# Reading a minibinder interface on arabinose-5-phosphate isomerase

A lysine, long and positively charged, stands near the end of a helix on our target, arabinose-5-phosphate isomerase from Actinomycetes. The site takes in that helix, a second helical stretch, and nearby loops and strands. We follow a ranked series of mutants of a 93-residue minibinder, comparing each with the working design, the best one so far. Every structure and outcome here is computed, and none is measured.

Target sequence: MTDSILDAAKDVVRTEAAGVLAVADQLDASFLEVADTLYACTGKVFVVGSGTSGAIARRMAHLLAVCGTPAVFIHPMDALHGTMGALSEGDILISISRGGESDEINELSVRAQKRGVRVIALTAVPGSTLGQLADIVVVLETNEGGDPGGMIAMGSTLVTAVWGDALATVLMRRRQYGWDAVLETHPAGAVGHTEVLPQNLEGLGETPSATAG

Starting binder: DRDRDDDDRDRDRDDGGPGAPERREARRQIRALKRQKDVLLRQLVDVYAAQKRRGPLSKALKKQFDAQKAPLLKQIHQVRGQIDRLREYIKRL

Folding the sequences together gives this model.
């Protein structure tokens, strides 16, 4: 049995898609706790990760901000060489580390806690260093084969990314953050491309007390 | 006021209703646990600083630093759990 190059490529895509779909079943009480924490936050959300997790951290921070939750990526080594000074009491740090044993992520997380920052861990290993030290632990698992050889964080970073997309979108709906606000923060792109806005996303959250009575 | 706690959930907000003495005592315990946590975090930071000063680590030396971190991590986890239980107790009052 000989697979074509195209069949092999399709298998990668299908394997990764299955992992992404499975994230829906992994959304649990920890997701709600994170959503509530970010919704109530009066400071900034910082997102950190190394390597491929760093790319996803940058993407997550970007999309949180686009969707109305103030957020910024922080590079872990820059943070440990001074930029952690931007972390203040009342801020939140989301630390992305699949194994939870990255020294630079864990050291930054401890130092952030010392500064009064709440730390949210996104990890597959709740018993890891990061999972033990964090204030909130989100466990995210990746399907078999999603990370080639168990060594290359392909599927696991997609799982993390789609979890973050769900968070950003839910917060956008809870905040009733409209497309007019999105365009206001996209002067370079929105002015050049958009003449008709789509309908705003439907709101999400507690209804007025009259509907409860 | 510049001396704010890092978590507003632990501030004393409602002193007049049923359960107020219990809420006040639980909040005092939370503050003590937060001070304990601060000590543990300082110690853990010191382990990371010592590890960094050694530069590249052999497997044996890395294991020695991990052994220093392990009891601190366990205690931090336990203190976090105690704080969470006290916060839940306050909610039910």
């Amino acid at each position: 049995m000989t697979d074509s190059i195209l069949d092999a490529a399709k298998d990668v895509v299908r394997t990764e898609a299955a992992g992404v779909l499975a994230v829906a079943d992994q959304l649990d009480a920890s997701f709600l706790e994170v959503a509530d924490t970010l919704y109530a936050c009066t400071g900034k959300v910082f997102v950190v990760g190394s390597g491929t997790s760093g790319a996803i951290a940058r993407r997550m921070a970007h999309l949180l901000a686009v969707c109305g939750t103030p957020a910024v990526f922080i590079h872990p080594m820059d943070a440990l060489h001074g930029t952690m000074g931007a972390l203040s009491e009342g801020d939140i740090l989301i630390s992305i580390s699949r194994g939870g044993e990255s020294d630079e992520i864990n050291e930054l997380s401890v130092r952030a806690q010392k500064r009064g920052v709440r730390v949210i861990a996104l990890t597959a290993v709740p018993g890891s260093t990061l999972g033990q030290l964090a204030d909130i632990v989100v466990v995210l698992e990746t399907n078999e084969g999603g990370d080639p050889g168990g060594m290359i964080a392909m599927g696991s970073t997609l799982v993390t990314a789609v979890w973050g997309d769900a968070l950003a979108t839910v917060l956008m709906r809870r905040r009733q953050y409209g497309w007019d606000a999105v365009l206001e923060t996209h002067p370079a792109g929105a002015v050049g491309h958009t003449e008709v806005l789509p309908q705003n996303l439907e709101g999400l959250g507690e209804t007025p007390s009259a509907t409860a009575g | 006021d510049r001396d704010r706690d890092d978590d507003d959930r632990d501030r004393d907000r409602d002193d007049g209703g049923p359960g107020a003495p219990e809420r006040r005592e639980a909040r005092r315990q939370i503050r003590a646990l937060k001070r304990q946590k601060d000590v543990l975090l300082r110690q853990l930071v010191d382990v990371y600083a010592a590890q960094k000063r050694r530069g590249p680590l052999s497997k044996a030396l890395k294991k020695q630093f991990d052994a220093q971190k392990a009891p601190l991590l366990k205690q931090i986890h336990q203190v976090r759990g105690q704080i969470d239980r006290l916060r839940e107790y306050i909610k039910r009052l």

In the starting model, the binder's first helix lays Leu41, Leu44, Val45 and Tyr48 along the target helix that runs from Asp103 to our lysine, Lys114. Its second helix brings Leu73 and Arg80 against the target stretch from Thr129 to Asp135.

## 1. D38Y

I flag D38Y as predicted to bind far more loosely than the working design. Asp38, on the binder's first helix, only grazes target Lys114, and with tyrosine there the binder cannot be placed reliably. The ring may be too bulky, or the negative charge may matter near that lysine. Asp38 stays.

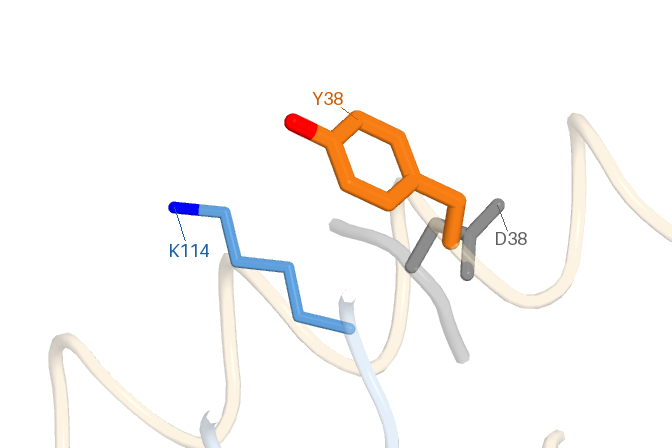
D38Y beside target Lys114, with the old side chain in gray, the new one in orange and the target in blue. Throughout, dashed lines are the polar contacts of just the one model drawn; the description keeps to bonds found in a majority of the models.

## 2. R80K

Next to the working design, R80K is predicted to bind about equally well. Lysine keeps this second-helix position's hydrogen bond to the backbone of target Ala134 but gives up arginine's packing against Ala134 and Asp135. A positively charged hydrogen-bond donor may be enough here. Arg80 stays.

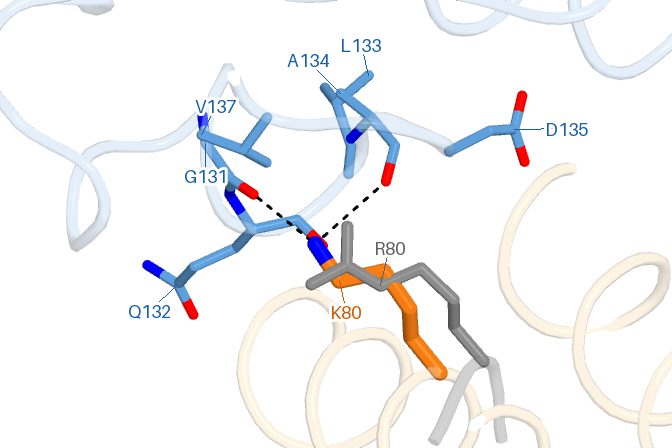
R80K with target residues Gly131 through Asp135 and Val137.

## 3. K74E

K74E appears to have no real effect on predicted binding. On the second helix, lysine and glutamate alike merely brush target Gln132, which may be why reversing the charge matters so little. Binder Leu73 loses its contact with target Leu133 at no evident cost. Lys74 is retained.

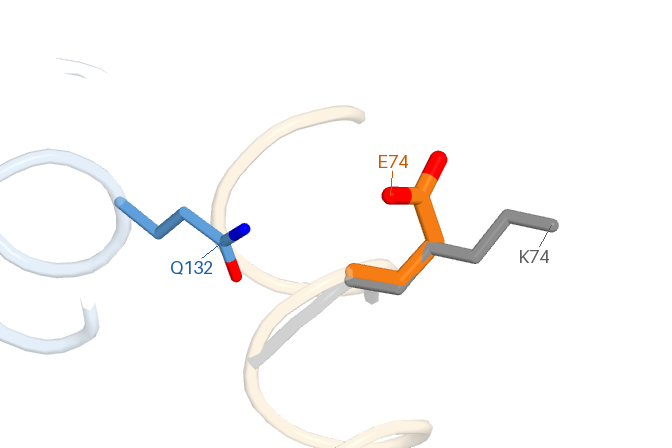
K74E near target Gln132.

## 4. K62R

Mutant K62R behaves in the models much like the working design. Lys62, on the second helix, hardly reaches target Asp103, whereas arginine forms a salt bridge with it. Binder Gln51 and Lys69 already engage that aspartate, so another partner may add little. Lys62 stays.

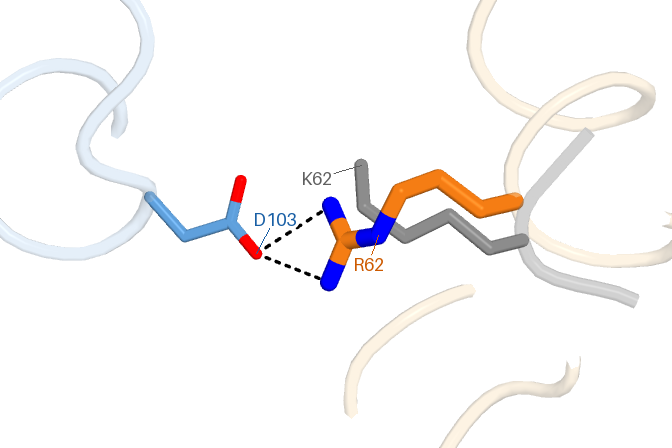
K62R near target Asp103.

## 5. Y48N

Put simply, Y48N is predicted to make the binder stick far less tightly. Tyr48, on the first helix, rests against target Asn106 and Glu107, and the mutant yields no trustworthy complex. Asparagine is probably too small to replace the ring's broad packing surface. Tyr48 stays.

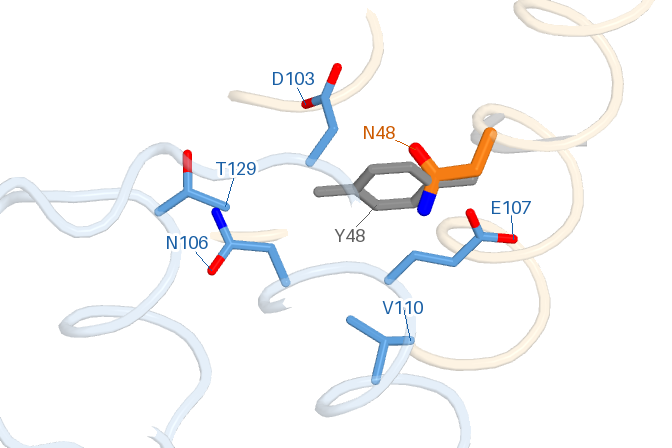
Y48N laid onto the earlier design's pose, with target Asp103, Asn106, Glu107, Val110 and Thr129.

## 6. L41F

Here's my read on L41F: a large loss in predicted affinity. Leu41, on the first helix, fits against target Gln113 and Lys114, but with phenylalanine the binder's placement becomes uncertain. Both side chains are hydrophobic, so the likely problem is the size and shape of the rigid ring. Leu41 is kept.

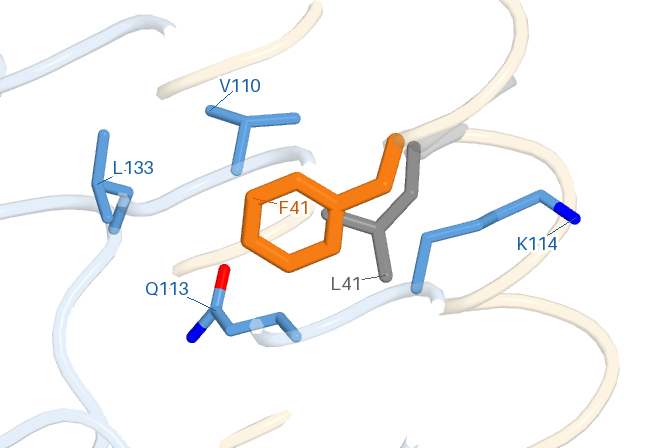
L41F laid onto the earlier design's pose, with target Val110, Gln113, Lys114 and Leu133.

## 7. R42D

I flag R42D as predicted to bind more tightly than the working design. Arg42, on the first helix, lies against target Lys114, putting like charges together. Aspartate forms a salt bridge there instead, and binder Asp38 now pairs with the same lysine. Turning repulsion into attraction is the likely benefit, though binder Asp6 also stops crowding the like-charged target Glu89. R42D is carried forward.

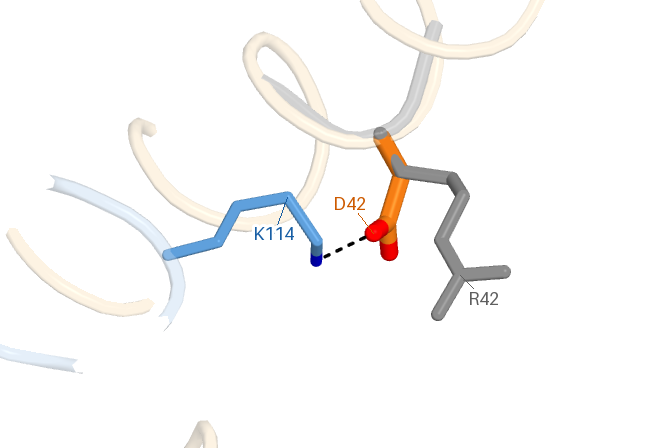
R42D beside target Lys114.

## 8. V45I

Next to the working design, V45I is predicted to bind better. Val45, on the first helix, contacts target Arg111, while isoleucine also reaches Val110 and Lys114. Binder Asp38 now nestles against Lys114 too. The extra carbon probably fills spare room. Remember that lysine and arginine have hydrocarbon stems, which make good surfaces for nonpolar packing. V45I joins the working design.

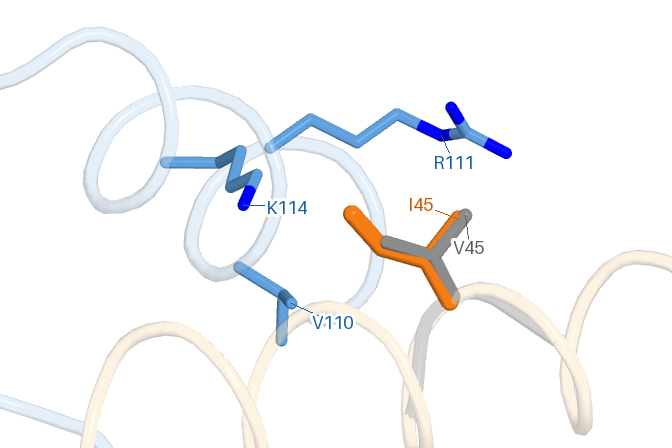
V45I with target Val110, Arg111 and Lys114.

## 9. Y48R

Y48R appears to impair predicted binding severely. Where tyrosine lies against target Asn106 and Glu107, arginine gives no dependable binding arrangement, despite the acidic target residues nearby. Taken with Y48N, this suggests that the position needs the ring's packing, which neither polarity nor positive charge replaces. Tyr48 stays.

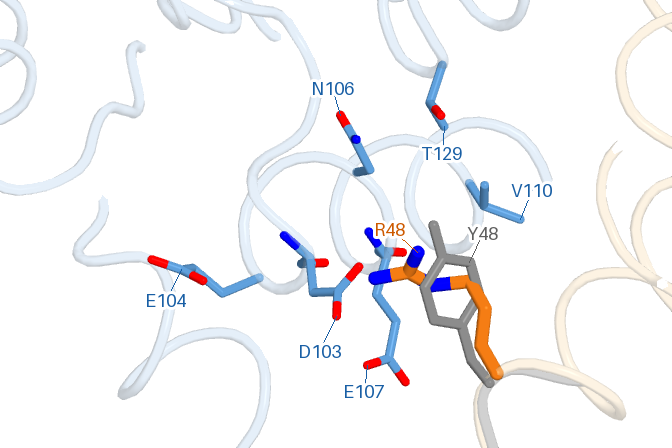
Y48R laid onto the earlier design's pose, with target Asp103, Glu104, Asn106, Glu107, Val110 and Thr129.

## 10. D7N

Mutant D7N is modelled as roughly equivalent to the working design. In the binder's N-terminal loop, aspartate skims target Arg118 and asparagine skims target Glu89, and both contacts are probably too faint to matter. Binder Asp42 loses its packing against target Lys114 but keeps the salt bridge. Asp7 stays.

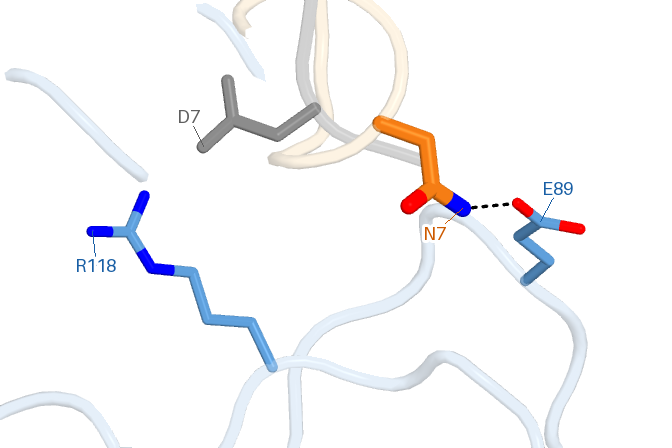
D7N with target Glu89 and Arg118.

## 11. D42W

Put simply, D42W is expected to make the binder stick less tightly. Tryptophan still leans on target Lys114 from the first helix but cannot form aspartate's salt bridge. A new bridge from binder Lys62 to target Asp103 does not make up the difference. Aspartate outranks both arginine and tryptophan, so complementary charge seems more useful here than bulk. Asp42 stays.

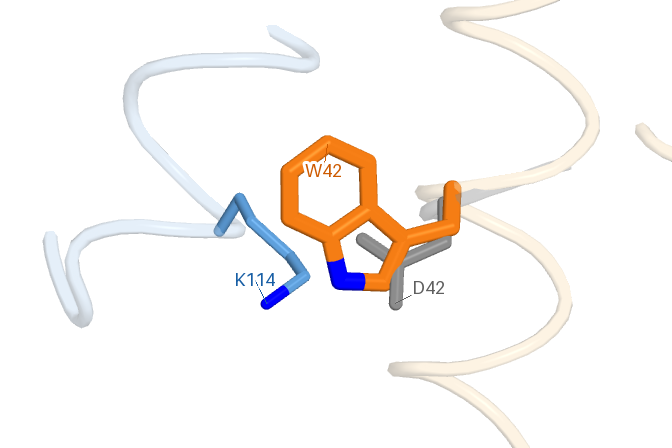
D42W beside target Lys114.

## 12. H77E

My read on H77E is a gain in predicted affinity. His77, on the second helix, scarcely meets target Gln132, whereas glutamate lies against it and forms a hydrogen bond. A flexible carboxylate is a good acceptor for glutamine's amide, which may explain the gain. Binder Ile76 also settles against target Leu133. H77E is carried forward.

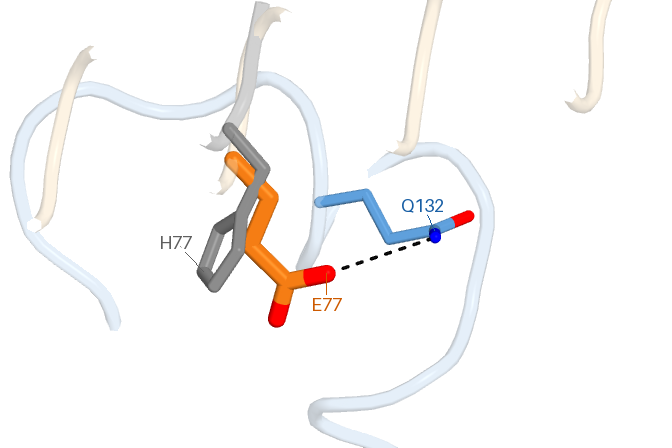
H77E beside target Gln132.

## 13. R80M

I flag R80M as predicted to bind more loosely than the working design. Arg80 now hydrogen-bonds to the backbone of target Gly131 and Ala134 and rests against Asp135. Methionine keeps only a glancing contact with Asp135. Binder Arg87 is no longer close to the like-charged target Arg118, but that does not rescue the mutant. Since lysine is tolerated in an earlier design, a charged donor tip probably matters more than length alone. Arg80 stays.

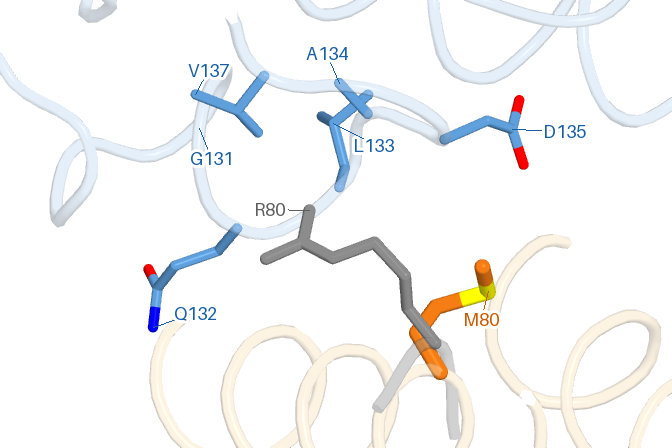
R80M with target residues Gly131 through Asp135 and Val137.

## 14. K37A

Next to the working design, K37A is predicted to bind far worse. Lys37, on the first helix, forms a salt bridge with target Asp135, while alanine makes no lasting contact.

The second helix's contacts change too. Binder Ile76 and Glu77 lose their packing against target Leu133 and Gln132, respectively. Binder Arg80 trades its hydrogen bond to target Gly131 for bonds to Gln113 and the Leu133 backbone, and binder Lys62 pairs with target Asp103. The Lys37 bridge may therefore help seat both helices. Lys37 is kept.

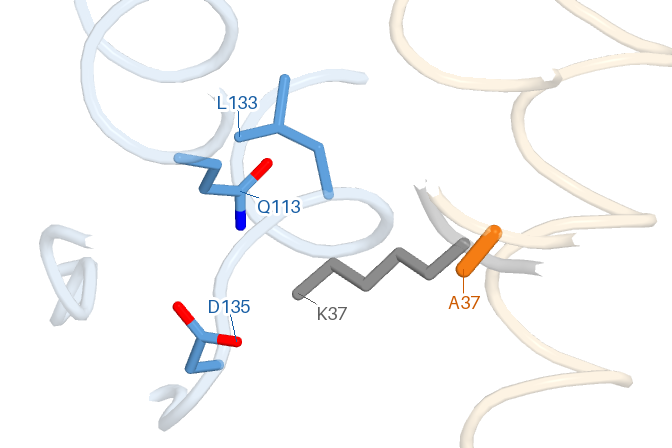
K37A with target Gln113, Leu133 and Asp135.

## 15. R4V

R4V appears to leave predicted binding about the same. Arg4, in the N-terminal loop, only brushes target Glu89, and valine is similarly tentative with target Glu89 and Gly116. Tolerance of such different chemistry suggests that the position contributes little. Arg4 stays.

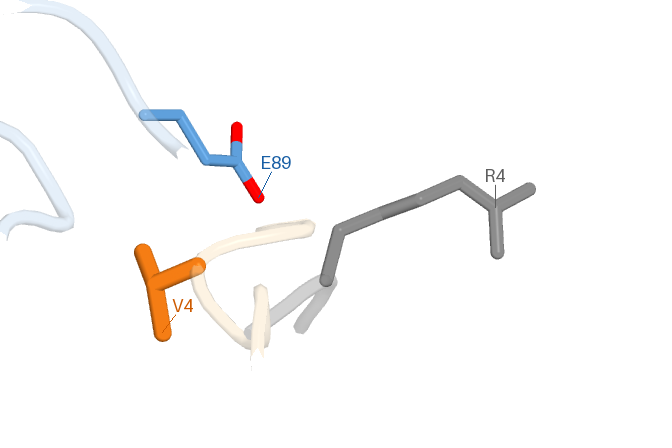
R4V near target Glu89.

## 16. D5N

Mutant D5N behaves in the models as a near equal of the working design. In the same loop, aspartate grazes target Glu89, and asparagine adds faint contacts with target Lys114 and Gly116. Removing a charge this loosely engaged probably relieves little repulsion. Asp5 stays.

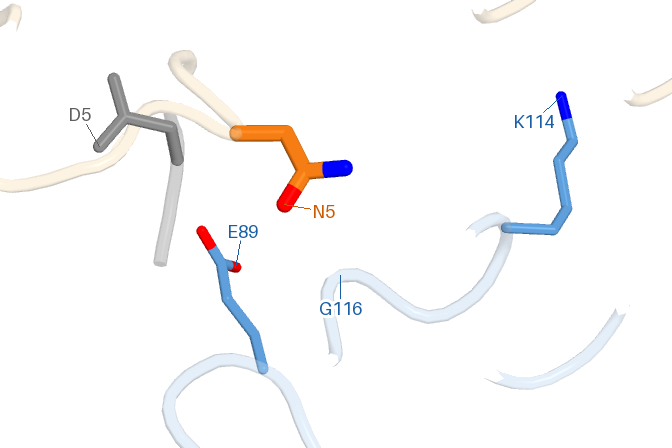
D5N with target Glu89, Lys114 and Gly116.

## 17. R54A

Put simply, R54A is predicted to leave the binder sticking much as before. Neither arginine nor alanine at this first-helix position keeps in contact with the target, which likely explains the result. Binder Lys52 comes near the like-charged target Arg111 without an evident penalty. Arg54 stays.

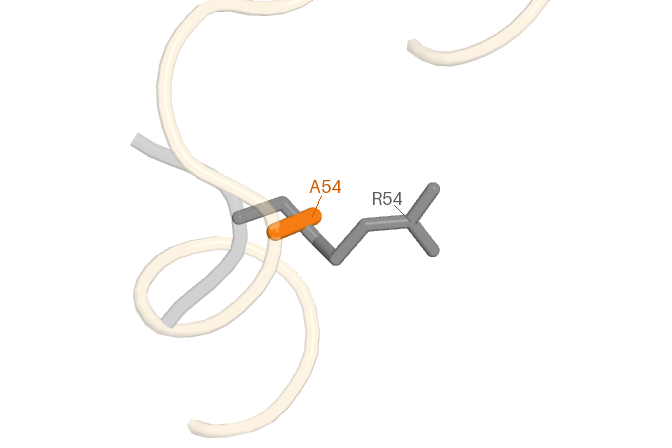
R54A, with no target residue close enough to be drawn.

## The final design and what this target wants

The best design of the series carries R42D/V45I/H77E. It is predicted to bind far better than the start, and its interface is modelled with confidence.

Final binder: DRDRDDDDRDRDRDDGGPGAPERREARRQIRALKRQKDVLLDQLIDVYAAQKRRGPLSKALKKQFDAQKAPLLKQIEQVRGQIDRLREYIKRL

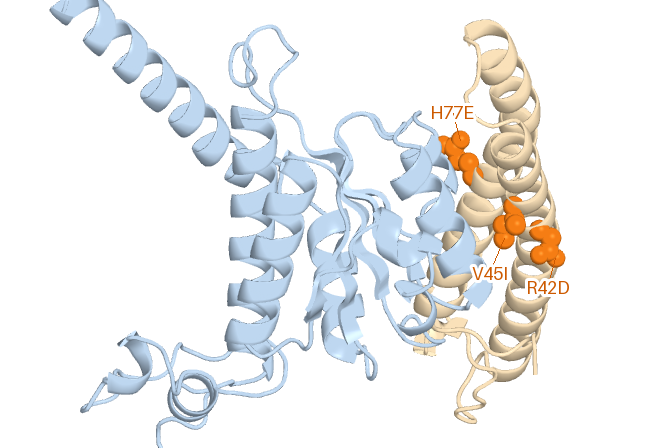
The whole final complex, with the target in pale blue, the binder in pale orange and the side chains that differ from the start as orange spheres.

Along the target helix, the predictions favor closely fitted packing: leucine at binder position 41, isoleucine at 45 and tyrosine at 48. Beside that strip they favor aspartates at 38 and 42, facing target Lys114.

Around target Gly131 to Asp135, they favor specific polar partners: binder Lys37 for Asp135, binder Glu77 for Gln132, and a charged donor such as arginine at 80 for the target backbone. Binder Leu44, Leu73 and Ile76 add packing, and Gln51, Lys52 and Lys69 meet the target's acidic Asp103 and Glu107, although no mutant tests these positions.

The predictions disfavor aromatic bulk at binder positions 38, 41 and 42, positive charge at 42, losing the ring at 48, and nonpolar replacements at 37 or 80. The replacements tried in the N-terminal loop and at 54, 62 and 74 make little predicted difference, even when one adds a salt bridge.